Edits to a minibinder against dynein axonemal light chain 1

The target is dynein axonemal light chain 1.

Target sequence: YGQIPPIEKMDASLSTLINCEKLSLSTNCIEKIANLNGLKNLKILSLGRNNIKNLNGLEAVGDTLEELWISYNLIEKLKGIHVMKKLRVLYMSNNLVKEWGEFVKLADLPSLVDLVFVGNPLEEKYSAEGTWIDEATKRVPSLKKLDGK

Starting binder sequence: SLFPGIPVMVVPALEIDGINTVFVFPLPKPFSPKTLKRLRKEAEKSLKKMIKKFKKKAKKKGLLDPKSEERKRLLHEYEEKWQRKIRKKLQSQ

Predicted starting complex, target first:
């Protein structure tokens, strides 16, 4: 049953964790994002290949986070994403987002310019119709790169 | 989740491409301090090998700028493969 343990229970010095600029928890069985408070310098968070269903808990690092790698998870809803005021790069390929109503929440990110979304049901549907890039960039016009292009 | 107290193994890497990086692995069971110390040292050695392989591959691809997005993606791929290897080893203990 996968949760991120509190920082004080990690077998590492507090200065190592506090000074950490990139934290990688990829390839675990994490289901819930929690216990990230205290990571005052965190700019890059890698949570790829876990079992995460929603973004609750990311607010703890929302003031500093610039890159989020959360591909290969179980995310359907993007509630709470708007708190990431500095997020420039979002890699969330192979999640479960299927609704434009969720995708448009990415337009609330003032700094977002690079998105990887391939492998979500929404992308697969509109790529099969040949319209994915046009429909996605219309809704999130701040994007400079989508799925590597 | 109920409680915590999931023990972890922390593997700090001082700098990968200029970034203070920390990897965290939830443990499948509590290990003795001696066993955990051994497993951490083994993970640190294999991390150095992974970084060396990544840098060699990046150089062959002409990905010399640590800030380039393609290099960052390549590093991420090497990190995830290495993390899966470590997780599998932890599960087998």
């Amino acid at each position: 049953y996968g949760q991120i343990p509190p920082i004080e229970k990690m077998d590492a010095s507090l200065s190592t964790l506090i000074n950490c600029e990139k934290l990688s928890l990829s390839t675990n069985c994490i289901e819930k994002i929690a216990n990230l408070n205290g990571l005052k310098n965190l700019k890059i968070l890698s949570l790829g290949r876990n079992n995460i269903k929603n973004l609750n808990g990311l607010e703890a690092v929302g003031d500093t986070l610039e890159e989020l790698w959360i591909s290969y998870n179980l995310i359907e809803k993007l509630k709470g994403i708007h708190v990431m005021k500095k997020l420039r790069v979002l890699y969330m390929s192979n999640n479960l987002v299927k609704e434009w109503g969720e995708f448009v929440k990415l337009a609330d990110l003032p700094s977002l310019v690079d998105l990887v979304f391939v492998g979500n049901p929404l992308e697969e549907k509109y790529s099969a119709e040949g319209t994915w890039i046009d429909e996605a960039t219309k809704r999130v016009p701040s994007l400079k790169k989508l799925d590597g292009k | 989740s109920l409680f915590p107290g999931i023990p972890v193994m922390v593997v700090p890497a001082l700098e990968i491409d200029g970034i203070n990086t920390v990897f965290v692995f939830p443990l499948p069971k509590p290990f003795s301090p001696k066993t955990l110390k051994r497993l951490r040292k083994e993970a640190e050695k294999s991390l150095k090998k992974m970084i060396k392989k990544f840098k060699k591959k990046a150089k062959k691809k002409g990905l010399l700028d640590p800030k380039s997005e393609e290099r960052k993606r390549l590093l991420h791929e090497y990190e995830e493969k290495w993390q899966r290897k470590i997780r599998k080893k932890l599960q087998s203990q």

All structures and binding effects described here are computed predictions, and none has been measured.

Step 1. With the starting binder as the reference, changing phenylalanine 23 to glutamine and glutamine 83 to leucine is predicted to impair binding. Binder strand position 23 trades packing against target Ser24 for a hydrogen bond, while helix position 83 loses its hydrogen bond to that serine and its packing against target Ser26. Either edit could be responsible, and neither is kept.

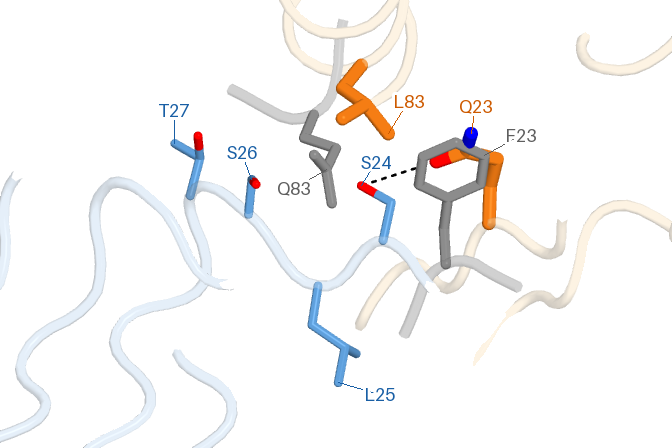
Phenylalanine 23 to glutamine and glutamine 83 to leucine near target Ser24 and Ser26, with old side chains gray, new ones orange and target residues blue. Throughout, dashed lines are the polar contacts of just the one model drawn; the description keeps to bonds found in a majority of the models.

Step 2. Changing serine 1 to valine and arginine 84 to threonine is predicted to be neutral, and the reference stands. Binder position 1 makes no lasting contact in either form. Thr84 gives up packing against target Thr27 but removes a positive charge near target Arg49, effects that may cancel.

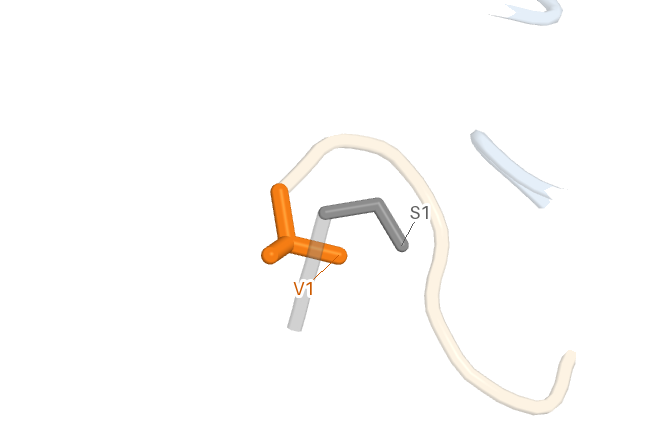
Serine 1 to valine, with the old binder overlaid on the new pose and no target residue nearby.

Step 3. Changing glutamate 80 to asparagine and arginine 87 to glutamine leaves predicted binding about the same, and neither edit is adopted. The pose shifts and binder position 80 loses its salt bridge to target Arg49, which suggests that the bridge is dispensable. Position 87 only grazes the target before and after.

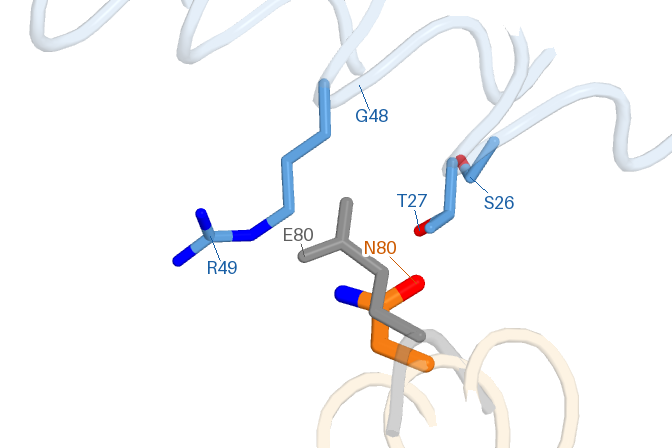
Glutamate 80 to asparagine near target Ser26 and Arg49.

Step 4. Changing leucine 75 to aspartate and glutamate 80 to asparagine is neutral by the score, so the reference remains. Binder Asp75 brushes target Lys22 as the leucine did, and Asn80 disengages. Small rearrangements elsewhere, including binder Phe3 settling against target Leu14, may compensate.

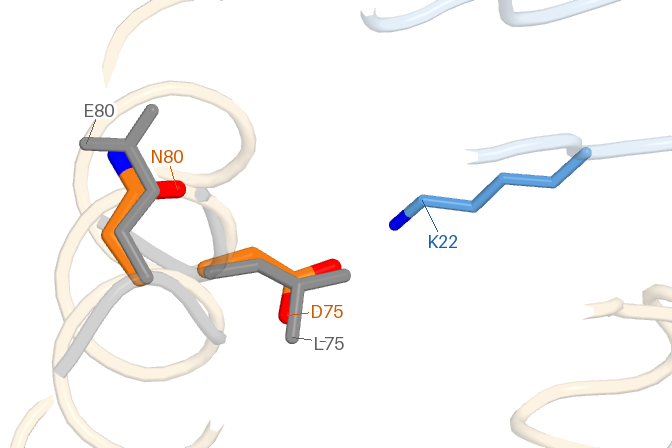
Leucine 75 to aspartate and glutamate 80 to asparagine with target Lys22, the old binder overlaid on the new pose.

Step 5. Changing leucine 36 to phenylalanine and glutamine 83 to glycine has little predicted effect and is not carried forward. Binder position 36 stays out of contact. Gly83 forfeits the contacts with target Ser24 and Ser26, so these seem to matter little, casting suspicion on the Phe23 edit in step 1.

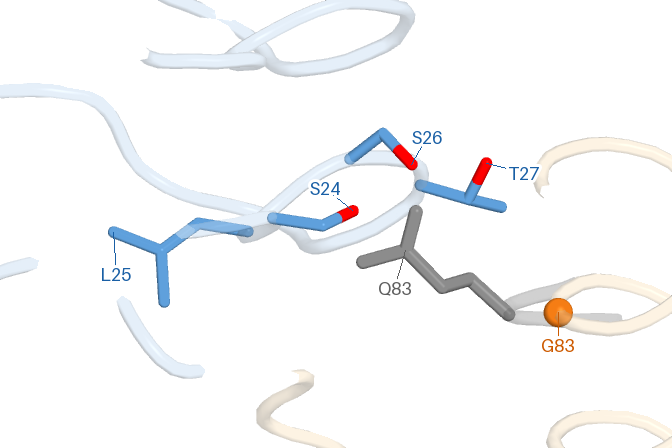
Glutamine 83 to glycine near target Ser24 and Ser26.

Step 6. Changing phenylalanine 25 to tyrosine and glutamate 79 to glutamine is predicted to be strongly deleterious, and both edits are dropped. The salt bridge from binder position 79 to target Lys22 becomes a hydrogen bond, position 25 loses a faint contact with target Asn28, and binder Glu80 no longer pairs with target Arg49. Lost charge pairing with Lys22 is a plausible cause, though it is not isolated.

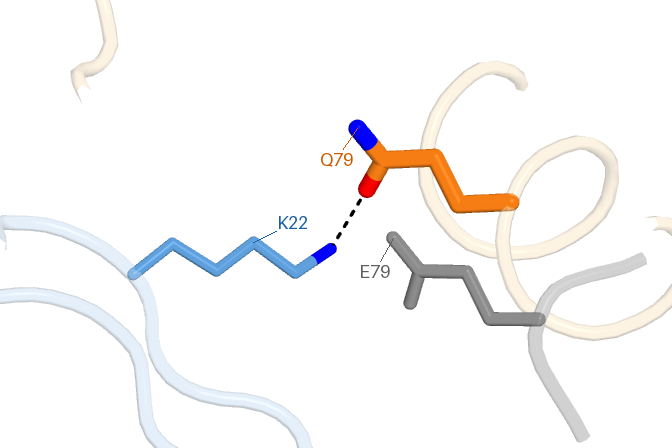
Glutamate 79 to glutamine beside target Lys22.

Step 7. Changing isoleucine 6 to valine and arginine 40 to leucine is predicted to be neutral, leaving the reference in place. Neither position holds a stable target contact before or after, and new packing between binder Pro4 and target Asn35 brings no evident advantage.

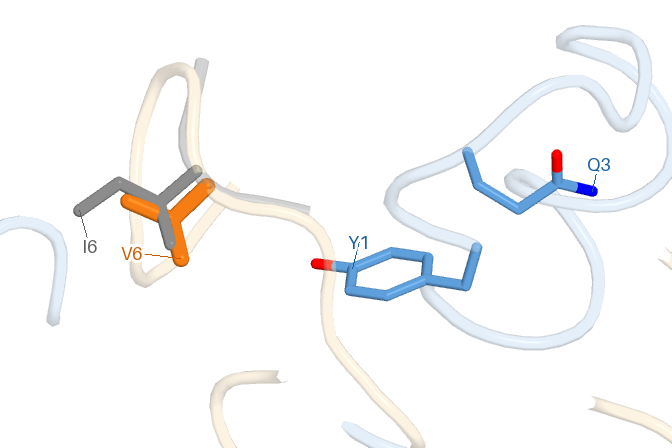
Isoleucine 6 to valine near target Tyr1 and Gln3.

Step 8. Changing threonine 21 to tyrosine and glutamine 83 to glutamate gives a design far inferior by the score, which is set aside. Binder Tyr21 still rests against target Lys22, and Glu83 keeps the hydrogen bond to target Ser24 while losing its packing against Ser26. These modest contact changes do not explain so large a decline.

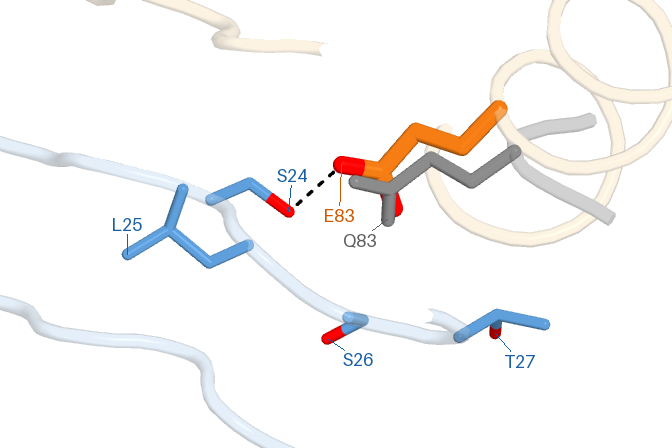
Glutamine 83 to glutamate near target Ser24 and Ser26.

Step 9. Changing valine 8 to arginine and proline 28 to asparagine is predicted to be beneficial, and this design becomes the reference. Both positions previously lacked stable contacts. Binder Arg8 now lies against target Pro5, Lys9 and Met10 and hydrogen-bonds to the Lys9 backbone, while binder Asn28, in a loop, meets target Tyr1. Extending the interface over the target's N-terminal segment probably helps, but the two contributions cannot be separated.

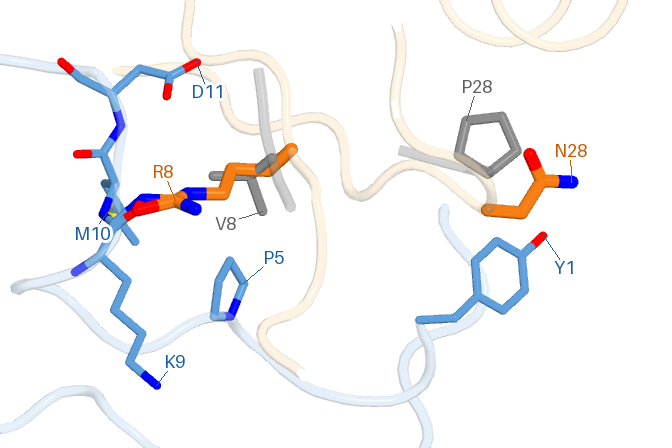
Valine 8 to arginine and proline 28 to asparagine near target Tyr1, Pro5, Lys9 and Met10.

Step 10. Changing phenylalanine 3 to tyrosine and phenylalanine 23 to glutamine is predicted to impair binding severely, so the reference holds. Binder loop position 3 loses contact with target Lys9, and Gln23 again replaces packing against target Ser24 with a hydrogen bond. Together with step 1, this suggests that a polar contact substitutes poorly for the aromatic ring.

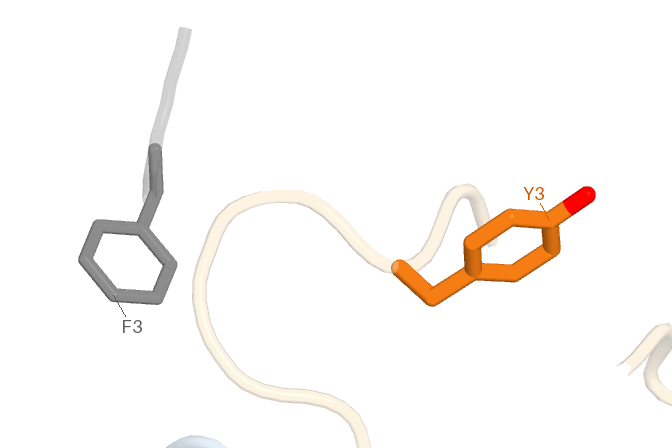
Phenylalanine 3 to tyrosine, with the old binder overlaid on the new pose and no target residue nearby.

Step 11. Changing valine 10 to asparagine and phenylalanine 23 to serine is predicted to be highly deleterious and is rejected. Binder strand position 10 exchanges packing against target Met10, Asp11 and Ala12 for a hydrogen bond to Ser13, and binder Ser23 scarcely reaches target Ser24. The pose moves, and binder Arg8 loses target Lys9 and Met10. Reduced nonpolar surface at either edited site may be the cause.

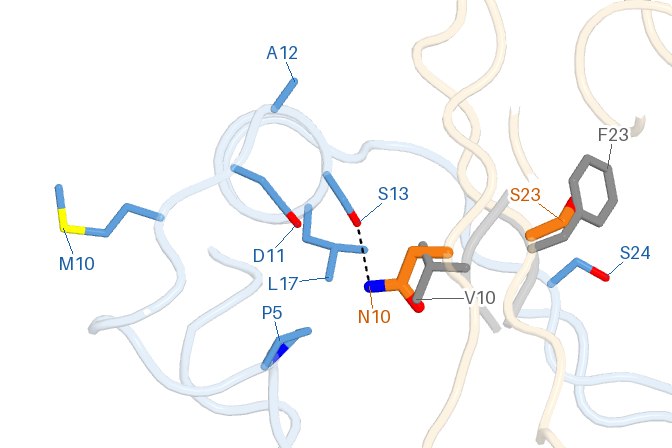
Valine 10 to asparagine and phenylalanine 23 to serine near target Met10, Ala12, Ser13 and Ser24.

Step 12. Changing proline 12 to arginine and glutamate 79 to lysine is far inferior by the score, and neither edit is kept. The variant cannot be placed reliably on the target, so its contacts are unknown. In the reference, binder Pro12 only skims target Thr16, whereas Glu79 pairs with target Lys22. Reversing that charge could cause repulsion, consistent with step 6.

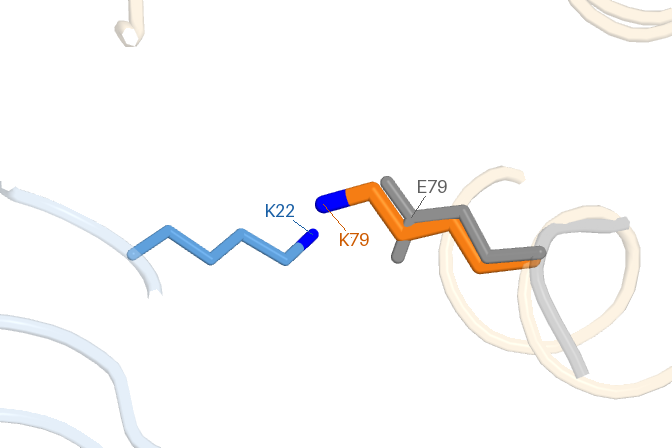
Glutamate 79 to lysine beside target Lys22, with the variant overlaid on the reference pose.

Step 13. Changing phenylalanine 3 to tyrosine and valine 24 to asparagine sharply impairs predicted binding, and the reference stays. Binder Asn24 retains backbone pairing with target Ser24 and packing against Leu25, but loses Pro5 and Met10. The pose shifts, and binder positions 3 and 8 both leave target Lys9. A polar amide probably suits the nonpolar patch around position 24 poorly.

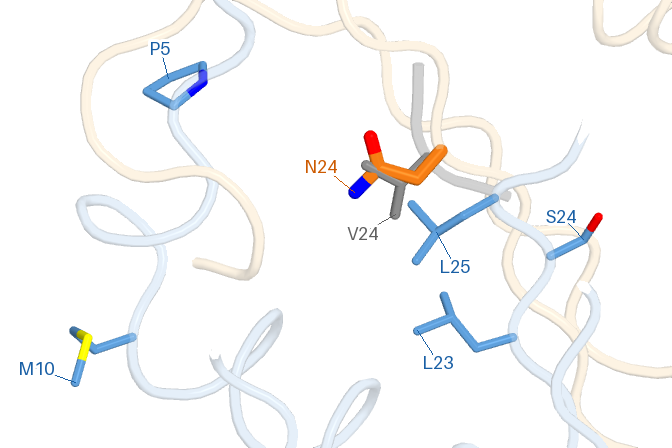
Valine 24 to asparagine near target Pro5, Met10 and Leu25.

Step 14. Changing arginine 8 to lysine and valine 24 to serine is predicted to be strongly deleterious and is discarded. In an altered pose, binder Lys8 makes no lasting contact. Binder Ser24 forms backbone hydrogen bonds but lacks the valine's packing against target Pro5, Met10 and Leu25, suggesting that strand pairing alone is insufficient.

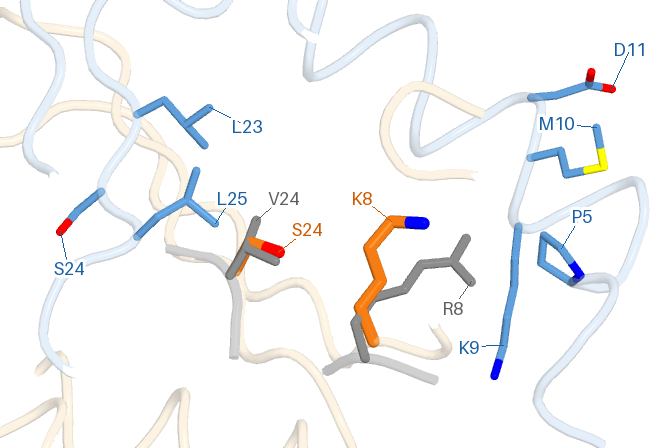
Arginine 8 to lysine and valine 24 to serine near target Pro5, Lys9, Met10 and Leu25.

Step 15. Changing arginine 8 to tyrosine and valine 24 to asparagine yields a design much inferior by the score, so the reference is unchanged. Binder Tyr8 does not engage the target, and Asn24 again misses target Pro5 and Met10. A polar residue at position 24 is the common feature of steps 13 to 15, although it is never tested alone.

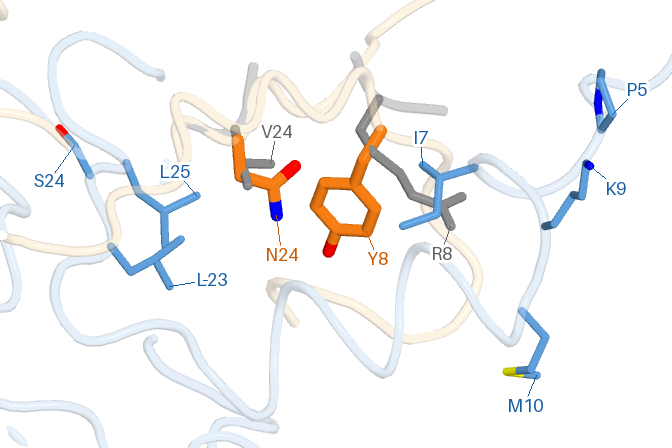
Arginine 8 to tyrosine and valine 24 to asparagine near target Pro5, Lys9, Met10 and Leu25.

Step 16. Changing arginine 8 to histidine and arginine 84 to aspartate is predicted to be neutral and is not adopted. Binder His8 preserves packing against target Pro5 and Met10 and hydrogen-bonds to the backbone of Lys9 and Asp11. Binder Asp84 still contacts target Thr27, and removing the like charge near target Arg49 brings no apparent gain.

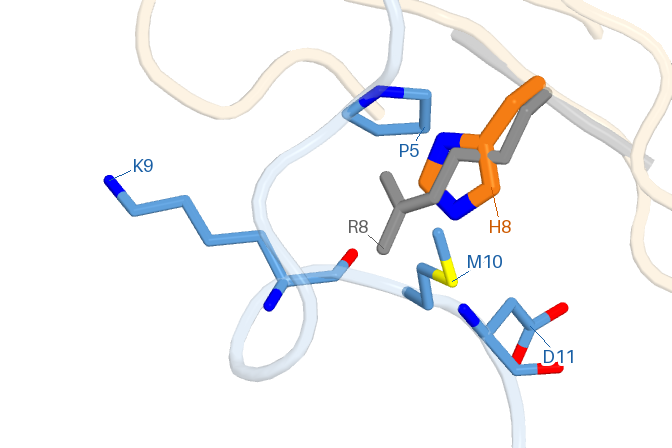
Arginine 8 to histidine near target Pro5, Lys9, Met10 and Asp11.

Step 17. Changing proline 26 to leucine and lysine 72 to arginine is predicted to improve binding, and both edits enter the reference. Binder Pro26 touched only target Asn28. Leu26 also reaches target Gly2 and Ile30 and makes a backbone hydrogen bond to Asn28, possibly because leucine has the amide hydrogen that proline lacks. Binder Arg72 simply preserves the salt bridge to target Glu67, making Leu26 the likelier contributor.

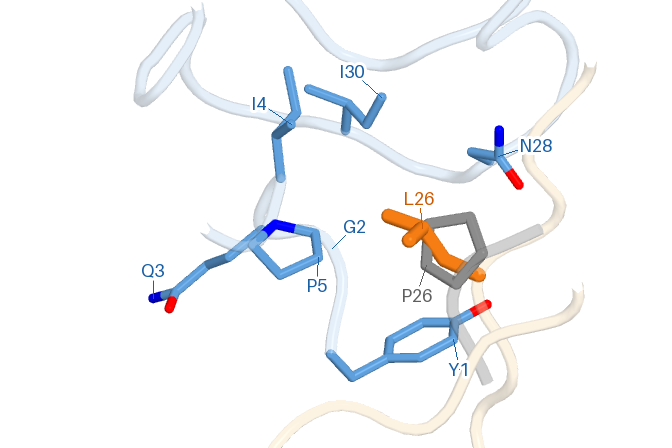
Proline 26 to leucine near target Gly2, Asn28 and Ile30.

Step 18. Changing arginine 8 to alanine and arginine 72 to lysine is neutral by the score, and the reference is retained. Binder Ala8 loses the contacts with target Lys9, while Lys72 still pairs with target Glu67. Neither arginine appears essential in this background, though new packing by binder Pro12 and Asn20 may offset a loss.

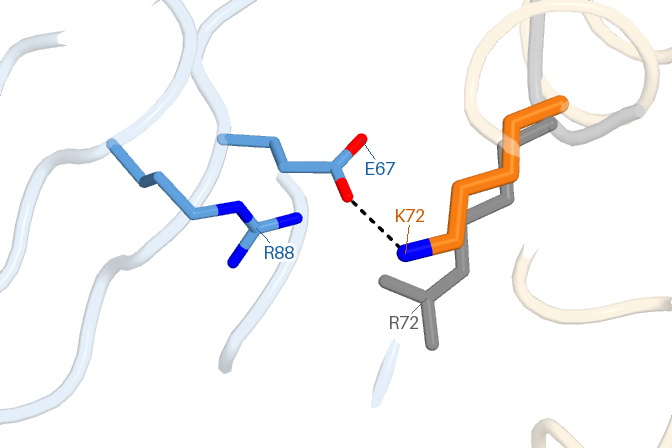
Arginine 72 to lysine near target Glu67 and Arg88.

The best design is that of step 17, carrying valine 8 to arginine, proline 26 to leucine, proline 28 to asparagine and lysine 72 to arginine. It is predicted to be far superior to the start, and its interface is modelled with confidence.

Final binder sequence: SLFPGIPRMVVPALEIDGINTVFVFLLNKPFSPKTLKRLRKEAEKSLKKMIKKFKKKAKKKGLLDPKSEERRRLLHEYEEKWQRKIRKKLQSQ

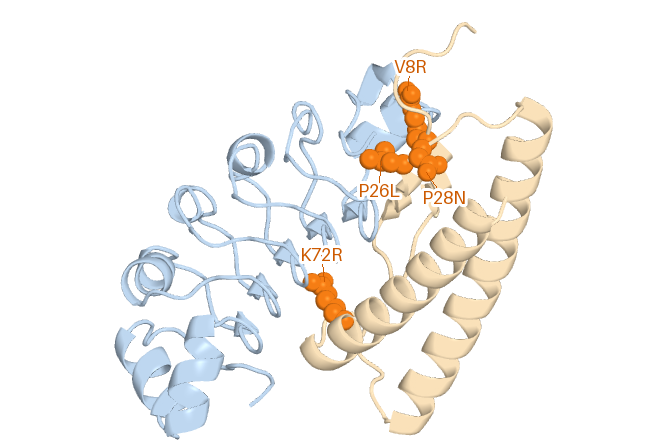
The whole final complex, with the target pale blue, the binder pale orange and side chains that differ from the start as orange spheres.

The predictions favor a binder whose residues 20 to 24 pair backbone to backbone with target Glu21 to Ser24. Judging from paired edits, they prefer nonpolar side chains in and around this strand: Phe23 over target Ser24, Val24 against target Met10 and Leu25, Leu26 against target Gly2, Asn28 and Ile30, and Val10 against target Met10 to Ala12. Reaching the target's N-terminal segment from positions 8 and 28 appears helpful, although position 8 can also be histidine or alanine.

On the binder helix, the predictions favor an acidic residue at 79 opposite target Lys22 and accept lysine or arginine at 72 opposite target Glu67. Binder Arg73 and His76 cover target Trp69 but are untested, while positions 80, 84 and 87 seem tolerant. The changes they disfavor are polar replacements at binder positions 10, 23 and 24, loss or reversal of the charge at 79, and Tyr21 combined with Glu83.